Interviewer: The target is a DUF7718 family protein from Halorussus, possibly just one domain of it: MPTFNYRYGVGSYRAKEYQIGVRAEPEVYDRESFAVVLFYTRSNGEYVEVAKIDDSEHEEGTVHFDRYYRADGANRKDFDVDVDSLFEAEDLVKDNWRRYARLYEENHEGQD

The starting nanobody, numbered sequentially along its chain, is: EVQLVESGGGLVQAGGSLRLSCVASGITSLSDRMAWYRQPPGNERDWVATIVSELKSYADSVKGRFTVSRDNAKNTLYLQMNSLEPEDTATYYCWDIERNIWGQGTLVTVSS

In silico complex, binder last:
Amino acid sequence: MPTFNYRYGVGSYRAKEYQIGVRAEPEVYDRESFAVVLFYTRSNGEYVEVAKIDDSEHEEGTVHFDRYYRADGANRKDFDVDVDSLFEAEDLVKDNWRRYARLYEENHEGQD
Amino acid sequence: EVQLVESGGGLVQAGGSLRLSCVASGITSLSDRMAWYRQPPGNERDWVATIVSELKSYADSVKGRFTVSRDNAKNTLYLQMNSLEPEDTATYYCWDIERNIWGQGTLVTVSS
């Protein structure tokens, strides 16, 4: 599991405890980059990312959404998210976490 | 001037309990995103707990023993610490994440 500046649980879905983790480099209030991650940990300790918004630079743009909950999500970066700040990105994920969890389960057939 | 002031630290025997308070002054309400950190002697600050709205999370080392809560009417964040262990010895800090304000810290010493 990566190191986060802070994290918190958002709830349980199908016996998995989902969390949001927030990290920023070098730190939250002097940051060059950030990531907001929805994740859970399998019973064997395996860290599973379900969705992530981060602002790493890419040819298509800087702010992007990794929708791992889709069947092709590990190989796709979407630049359709319009957030102006880390806290807006966090709120987006927090407000939608259950939908992302459900879609992840449906598309990955309970791989844990 | 906006300040966070921690209190409630002290010397306690292993197995005991303490309740820490973090009172905000100079503002009308706590931020939605608040956290507790601790710094053991000679070490870096470690994350302890986060509260975002009513959502809570804890470091593995304190889960089941510590509870974070808040009273918005009193602009106060709490950390209830139960079943204290010598490894919990640290200075405890509250962090208003959205305002980037830290308190001065309150020392907790847990003896064998």

Designer: All structures and binding effects here come from computational prediction, not measurement.

Interviewer: The first step is R33D. The binder's R33, in CDR1, packs against the target's F87 and E90 and forms salt bridges with E90 and D91. How would you categorise the mutation?

Designer: Affinity-reducing, in the prediction, so the starting design remains the baseline. No reliable pose emerges. Aspartate probably brings a negative charge toward two acids while giving up arginine's bridges and packing.

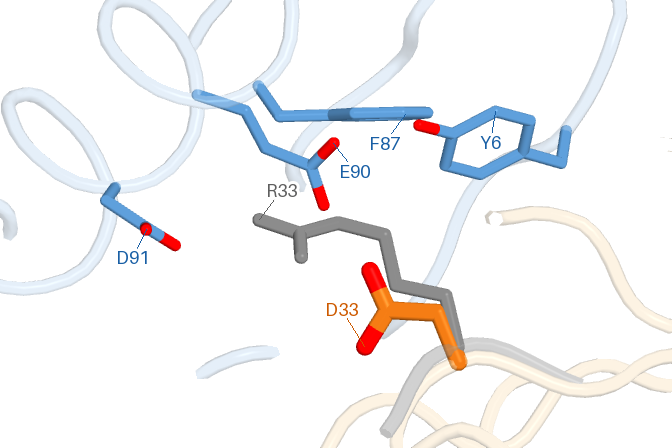
R33D overlaid on the baseline pose near target Y6, F87, E90 and D91, with the old side chain gray, the new one orange and target residues blue. Dashes in these pictures mark polar contacts in a single prediction; the text goes by what most predictions agree on, which may be fewer bonds.

Interviewer: Next come V52P and I97P. In CDR2, V52 rests on target Y8 and K94. In CDR3, I97 contacts target Y6 and F87, and its backbone hydrogen-bonds to Y29. Does this variant lose affinity?

Designer: Yes, a loss is predicted, and the pose is uncertain. Proline restricts the backbone and lacks an amide hydrogen, so either mutation could be responsible.

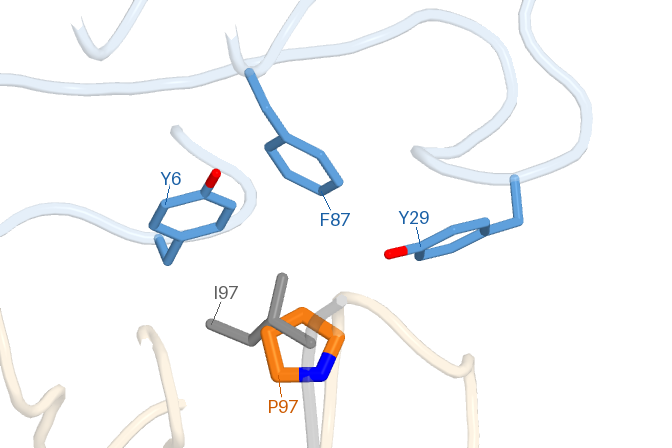
I97P overlaid on the baseline pose, with target Y6, Y29 and F87.

Interviewer: K56, in CDR2, only grazes target G9. With K56Y, is binding tightened or loosened?

Designer: Greatly tightened, by the look of the model, and this becomes the baseline. Y56 makes a backbone-to-backbone hydrogen bond with G9, on a target strand. Elsewhere, binder D60 gains a salt bridge with target R7, and binder W95 packs on target Y29. None of this involves the new ring, so the benefit may be indirect.

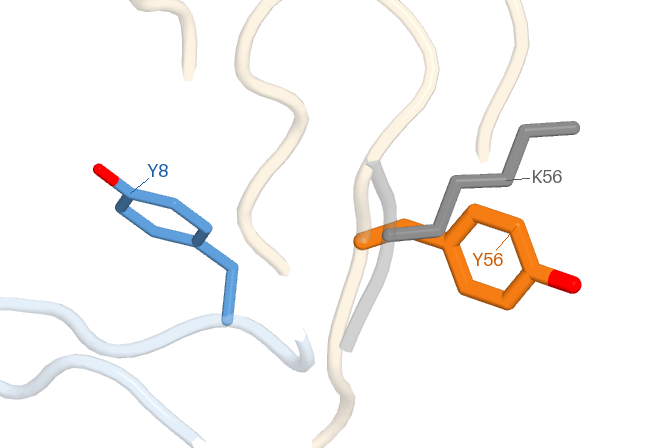
K56Y beside target Y8.

Interviewer: Now R33E with E98R. R33 bridges to target E90 and D91, while E98, in CDR3, lies against target F87 and bonds to Y29 through its backbone. Which category?

Designer: Affinity-enhancing, as computed, and both are carried forward. R98 keeps the old contacts and takes over the bridges to E90 and D91. E33 bridges to target K94. Each also sits near like charge, and binder T50 loses its packing on target Y6. The swapped charges may suit this helical patch better, but neither mutation can be credited alone.

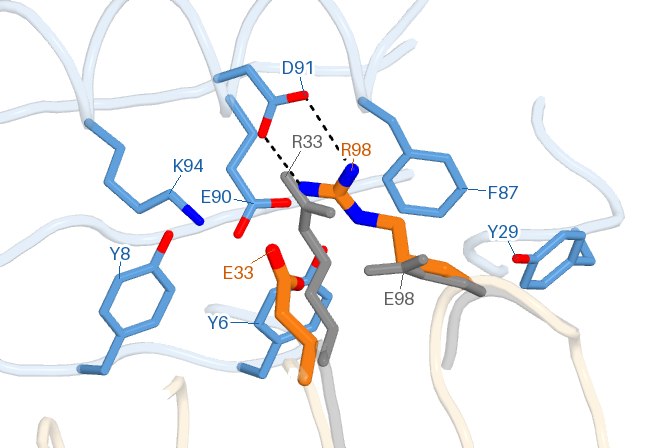
R33E and E98R among target Y6, Y8, Y29, F87, E90, D91 and K94.

Interviewer: S57, in CDR2, hydrogen-bonds to target R7 and touches Y8. Does S57A lose affinity?

Designer: No, it gains predicted affinity and joins the baseline. Alanine packs against both R7 and Y8, and the backbone bond between binder Y56 and target G9, which comes and goes between models, is back. A small nonpolar group apparently serves better here than the hydroxyl.

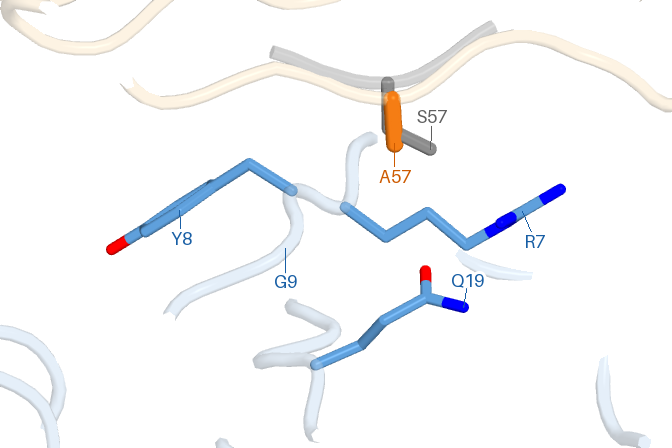
S57A with target R7, Y8, G9 and Q19.

Interviewer: Y56K restores the original lysine where tyrosine has that backbone bond to G9. Tighter or looser?

Designer: Seemingly neither in the prediction, so Y56 stays. Lysine now makes the same bond. The tyrosine side chain looks dispensable in this background, and the contacts leave its earlier large gain only partly explained.

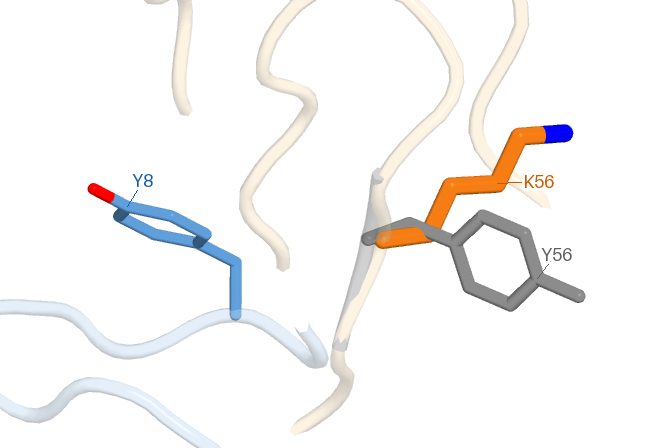
Y56K beside target Y8.

Interviewer: Take Y58F with I97L. Y58, in CDR2, bonds through its backbone to target R7, and I97 lies against Y6 and F87. How do you classify the pair?

Designer: Strongly affinity-reducing, by prediction, with no trustworthy pose. Both changes look mild, but one removes a hydroxyl and the other moves a side-chain branch. This step cannot separate their effects.

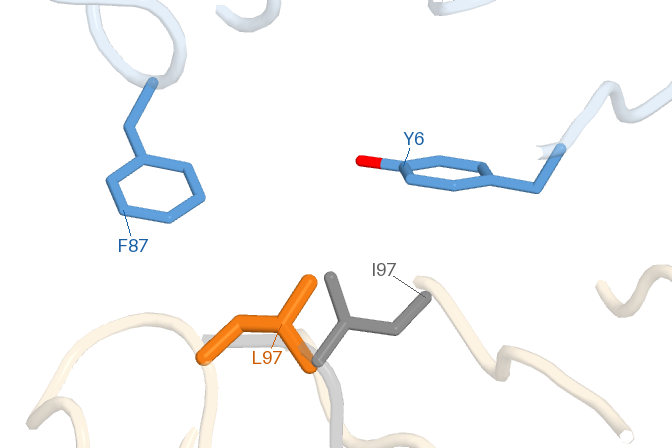
I97L with target Y6 and F87.

Interviewer: In the baseline, V52 packs only on target Y8. Does V52Y cost affinity?

Designer: No, predicted affinity is preserved, and the baseline stands. Tyrosine keeps Y8, reaches K94 and hydrogen-bonds to D91, while binder L55 also gains contact with K94. There seems to be room for a ring, but extra contacts need not bring an advantage.

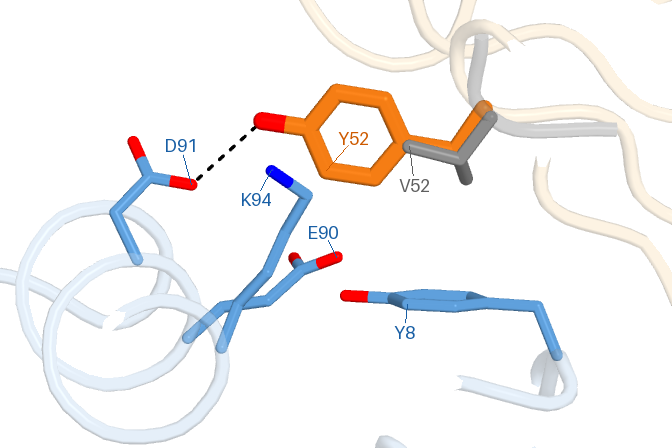
V52Y with target Y8, E90, D91 and K94.

Interviewer: Then V52A with I97L, altering the residue on target Y8 and the one on Y6 and F87. Is binding tightened or loosened?

Designer: Much loosened, according to the model. A52 still touches Y8, though binder L55 moves from Y8 to G9. L97 retains Y6 and the Y29 bond but loses F87. Both leucine variants fare badly, which casts suspicion on I97L without isolating it.

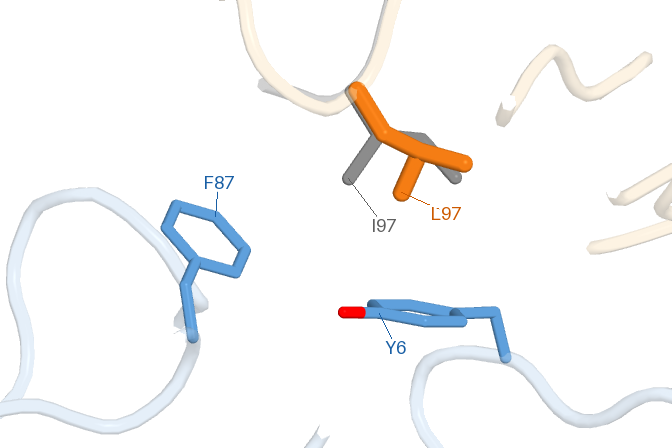
I97L between target Y6 and F87.

Interviewer: N100, in CDR3, rests against Y29 in a target loop. What category is N100E?

Designer: Affinity-reducing, by a large predicted margin. The complex cannot be modelled with confidence. Glutamate is longer and charged and may fit poorly by that loop, but no dependable contacts show why.

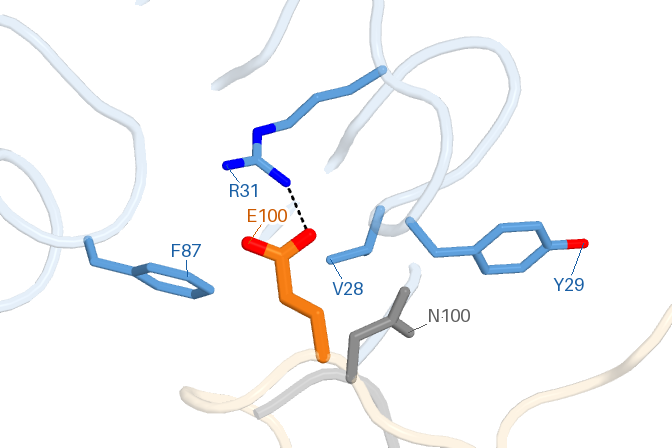
N100E near target V28, Y29, R31 and F87.

Interviewer: R98 packs on target F87, bridges to E90 and D91, and has a backbone bond to Y29. Does R98N lose affinity?

Designer: Yes, a large loss is expected, with no convincing pose. Asparagine cannot form salt bridges, and its short polar side chain is probably a poor partner for the F87 ring.

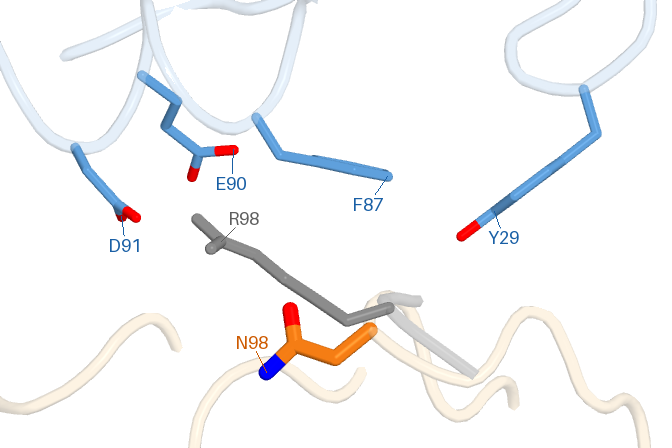
R98N overlaid on the baseline pose, with target Y29, F87, E90 and D91.

Interviewer: Consider W95F with I97M. W95, in CDR3, covers target V28 and Y29, while I97 contacts Y6, F87 and Y29. Tighter or looser?

Designer: Looser, the model suggests, and the pose shifts. F95 loses V28. M97 keeps Y6 and F87 but loses the Y29 bond. Binder Y37 and T50 give up hydrogen bonds to the target backbone at N5 and R7, and binder W47 leaves R7. The original pair may help hold the binder in register with that strand.

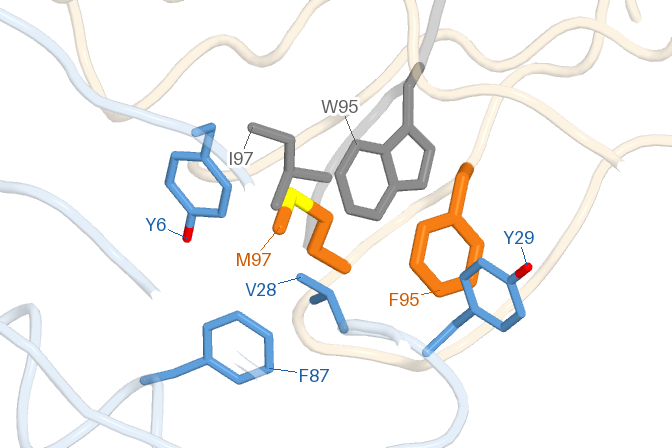
W95F and I97M with target Y6, V28, Y29 and F87.

Interviewer: R98L replaces the arginine that lies on F87 and bridges to E90 and D91. How would you categorise it?

Designer: Affinity-neutral, as predicted, so R98 stays. Leucine keeps the F87 packing and the Y29 bond. It loses the bridges, but also the like-charge encounter with target K94. Set beside asparagine, this suggests that covering F87 matters more than carrying a positive charge.

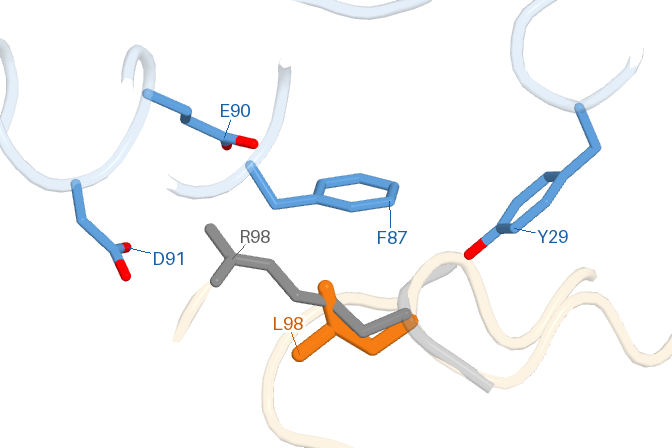
R98L with target Y29, F87, E90 and D91.

Interviewer: Y56 bonds to target G9 through its backbone. Does the Y56A variant lose affinity?

Designer: No, computed affinity holds, and the baseline is unchanged. Alanine only brushes G9, and binder L55 trades Y8 for G9. Neither the ring nor that bond appears essential here.

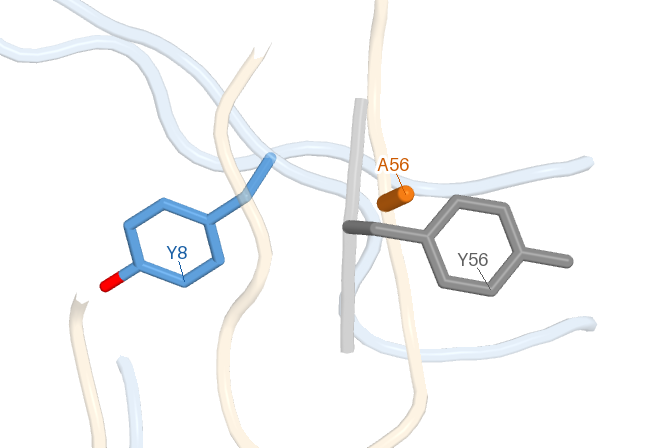
Y56A beside target Y8.

Interviewer: Now L55D with I97F. L55, in CDR2, packs against target Y8 and V10, and I97 against Y6 and F87. Is binding tightened or loosened?

Designer: Far looser in the prediction, with no pose to rely on. A charge on a hydrophobic patch and a bulky ring between two aromatics are both plausible causes.

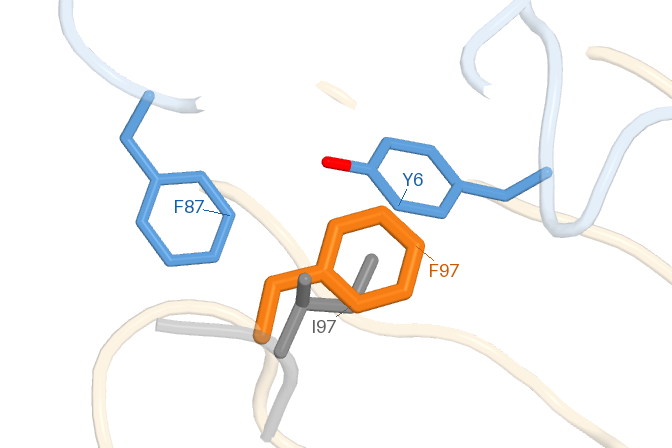
I97F overlaid on the baseline pose, with target Y6 and F87.

Interviewer: Next is A59T with R98G. A59, in CDR2, has marginal contact with target R7, while R98 engages F87, E90, D91 and Y29. Which category?

Designer: Affinity-reducing, as modelled. T59 remains marginal, and G98 keeps only the backbone bond to Y29. Uncovering F87 while losing the bridges is the likelier cause, though threonine may contribute.

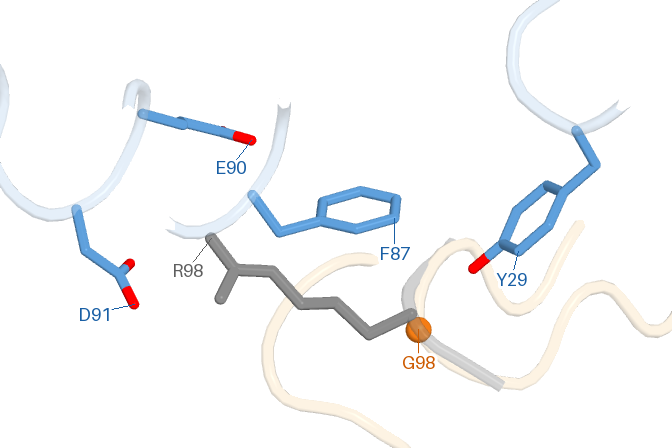
R98G with target Y29, F87, E90 and D91.

Interviewer: What about I97F alone, where isoleucine spans target Y6 and F87? Is affinity lost?

Designer: Yes, predicted affinity falls sharply. Phenylalanine keeps Y6 and the Y29 bond but loses F87, as leucine did. This mutation is damaging by itself, suggesting that the site needs isoleucine's shape as well as its hydrophobicity.

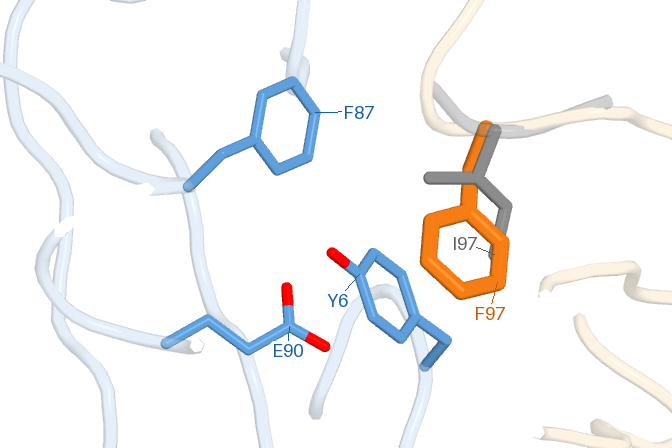
I97F with target Y6, F87 and E90.

Interviewer: N100 packs against target Y29. With N100D, is binding tighter or looser?

Designer: Apparently neither in the model, so N100 stays. The similarly shaped aspartate keeps that contact, and binder W95 picks up target Y6. Negative charge is tolerated, so glutamate's problem may be its length.

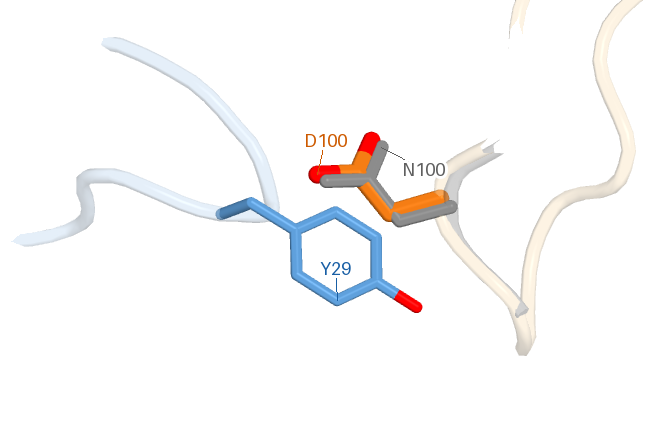
N100D beside target Y29.

Interviewer: And N100L, at the same position against Y29. How do you classify it?

Designer: Affinity-reducing, by prediction. Leucine still touches Y29, but binder W95 loses its packing there, and I97 and R98 both lose their backbone bonds to it. The bulkier nonpolar group probably disturbs how CDR3 meets this loop.

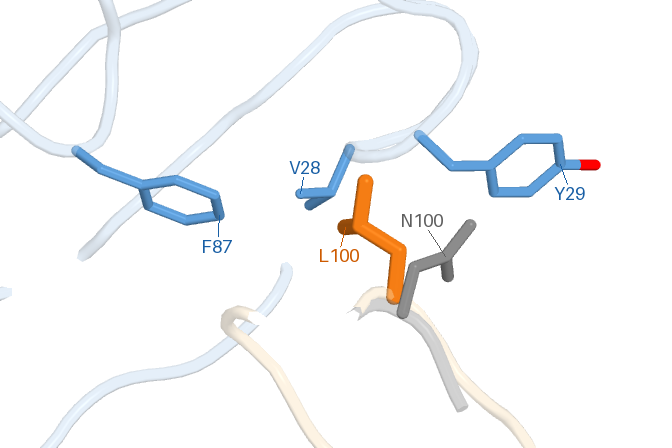
N100L with target V28, Y29 and F87.

Interviewer: Which design comes out best overall?

Designer: The one carrying R33E, K56Y, S57A and E98R. It has a confidently modelled interface and far better predicted binding than the start: EVQLVESGGGLVQAGGSLRLSCVASGITSLSDEMAWYRQPPGNERDWVATIVSELYAYADSVKGRFTVSRDNAKNTLYLQMNSLEPEDTATYYCWDIRRNIWGQGTLVTVSS

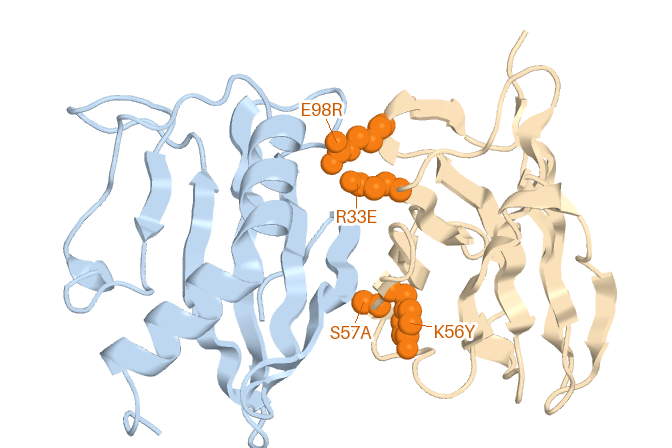
The final complex, with the target pale blue, the binder pale orange and side chains that differ from the start as orange spheres.

Interviewer: What does this target want from a binder?

Designer: The predictions favor gripping its N5 to V10 strand while CDR3 engages Y29 and the helix at F87. Along the strand, binder Y37, T50 and Y58 supply hydrogen bonds, W47, V52 and L55 supply hydrophobic packing, and D60 pairs with target R7. Alanine is preferred to serine at binder position 57, while 56 accepts varied side chains and 52 has room for tyrosine.

In CDR3, they favor isoleucine at 97, spanning target Y6 and F87, with W95 retained against V28 and Y29. Position 98 wants a side chain that covers F87, such as arginine or leucine, and 100 a short polar one, asparagine or aspartate.

They argue against reshaping I97, placing asparagine or probably glycine at 98, and using glutamate or leucine at 100. An acid at 33 is favored only as part of the E33 and R98 swap, so the charges facing target E90, D91 and K94 are best chosen together.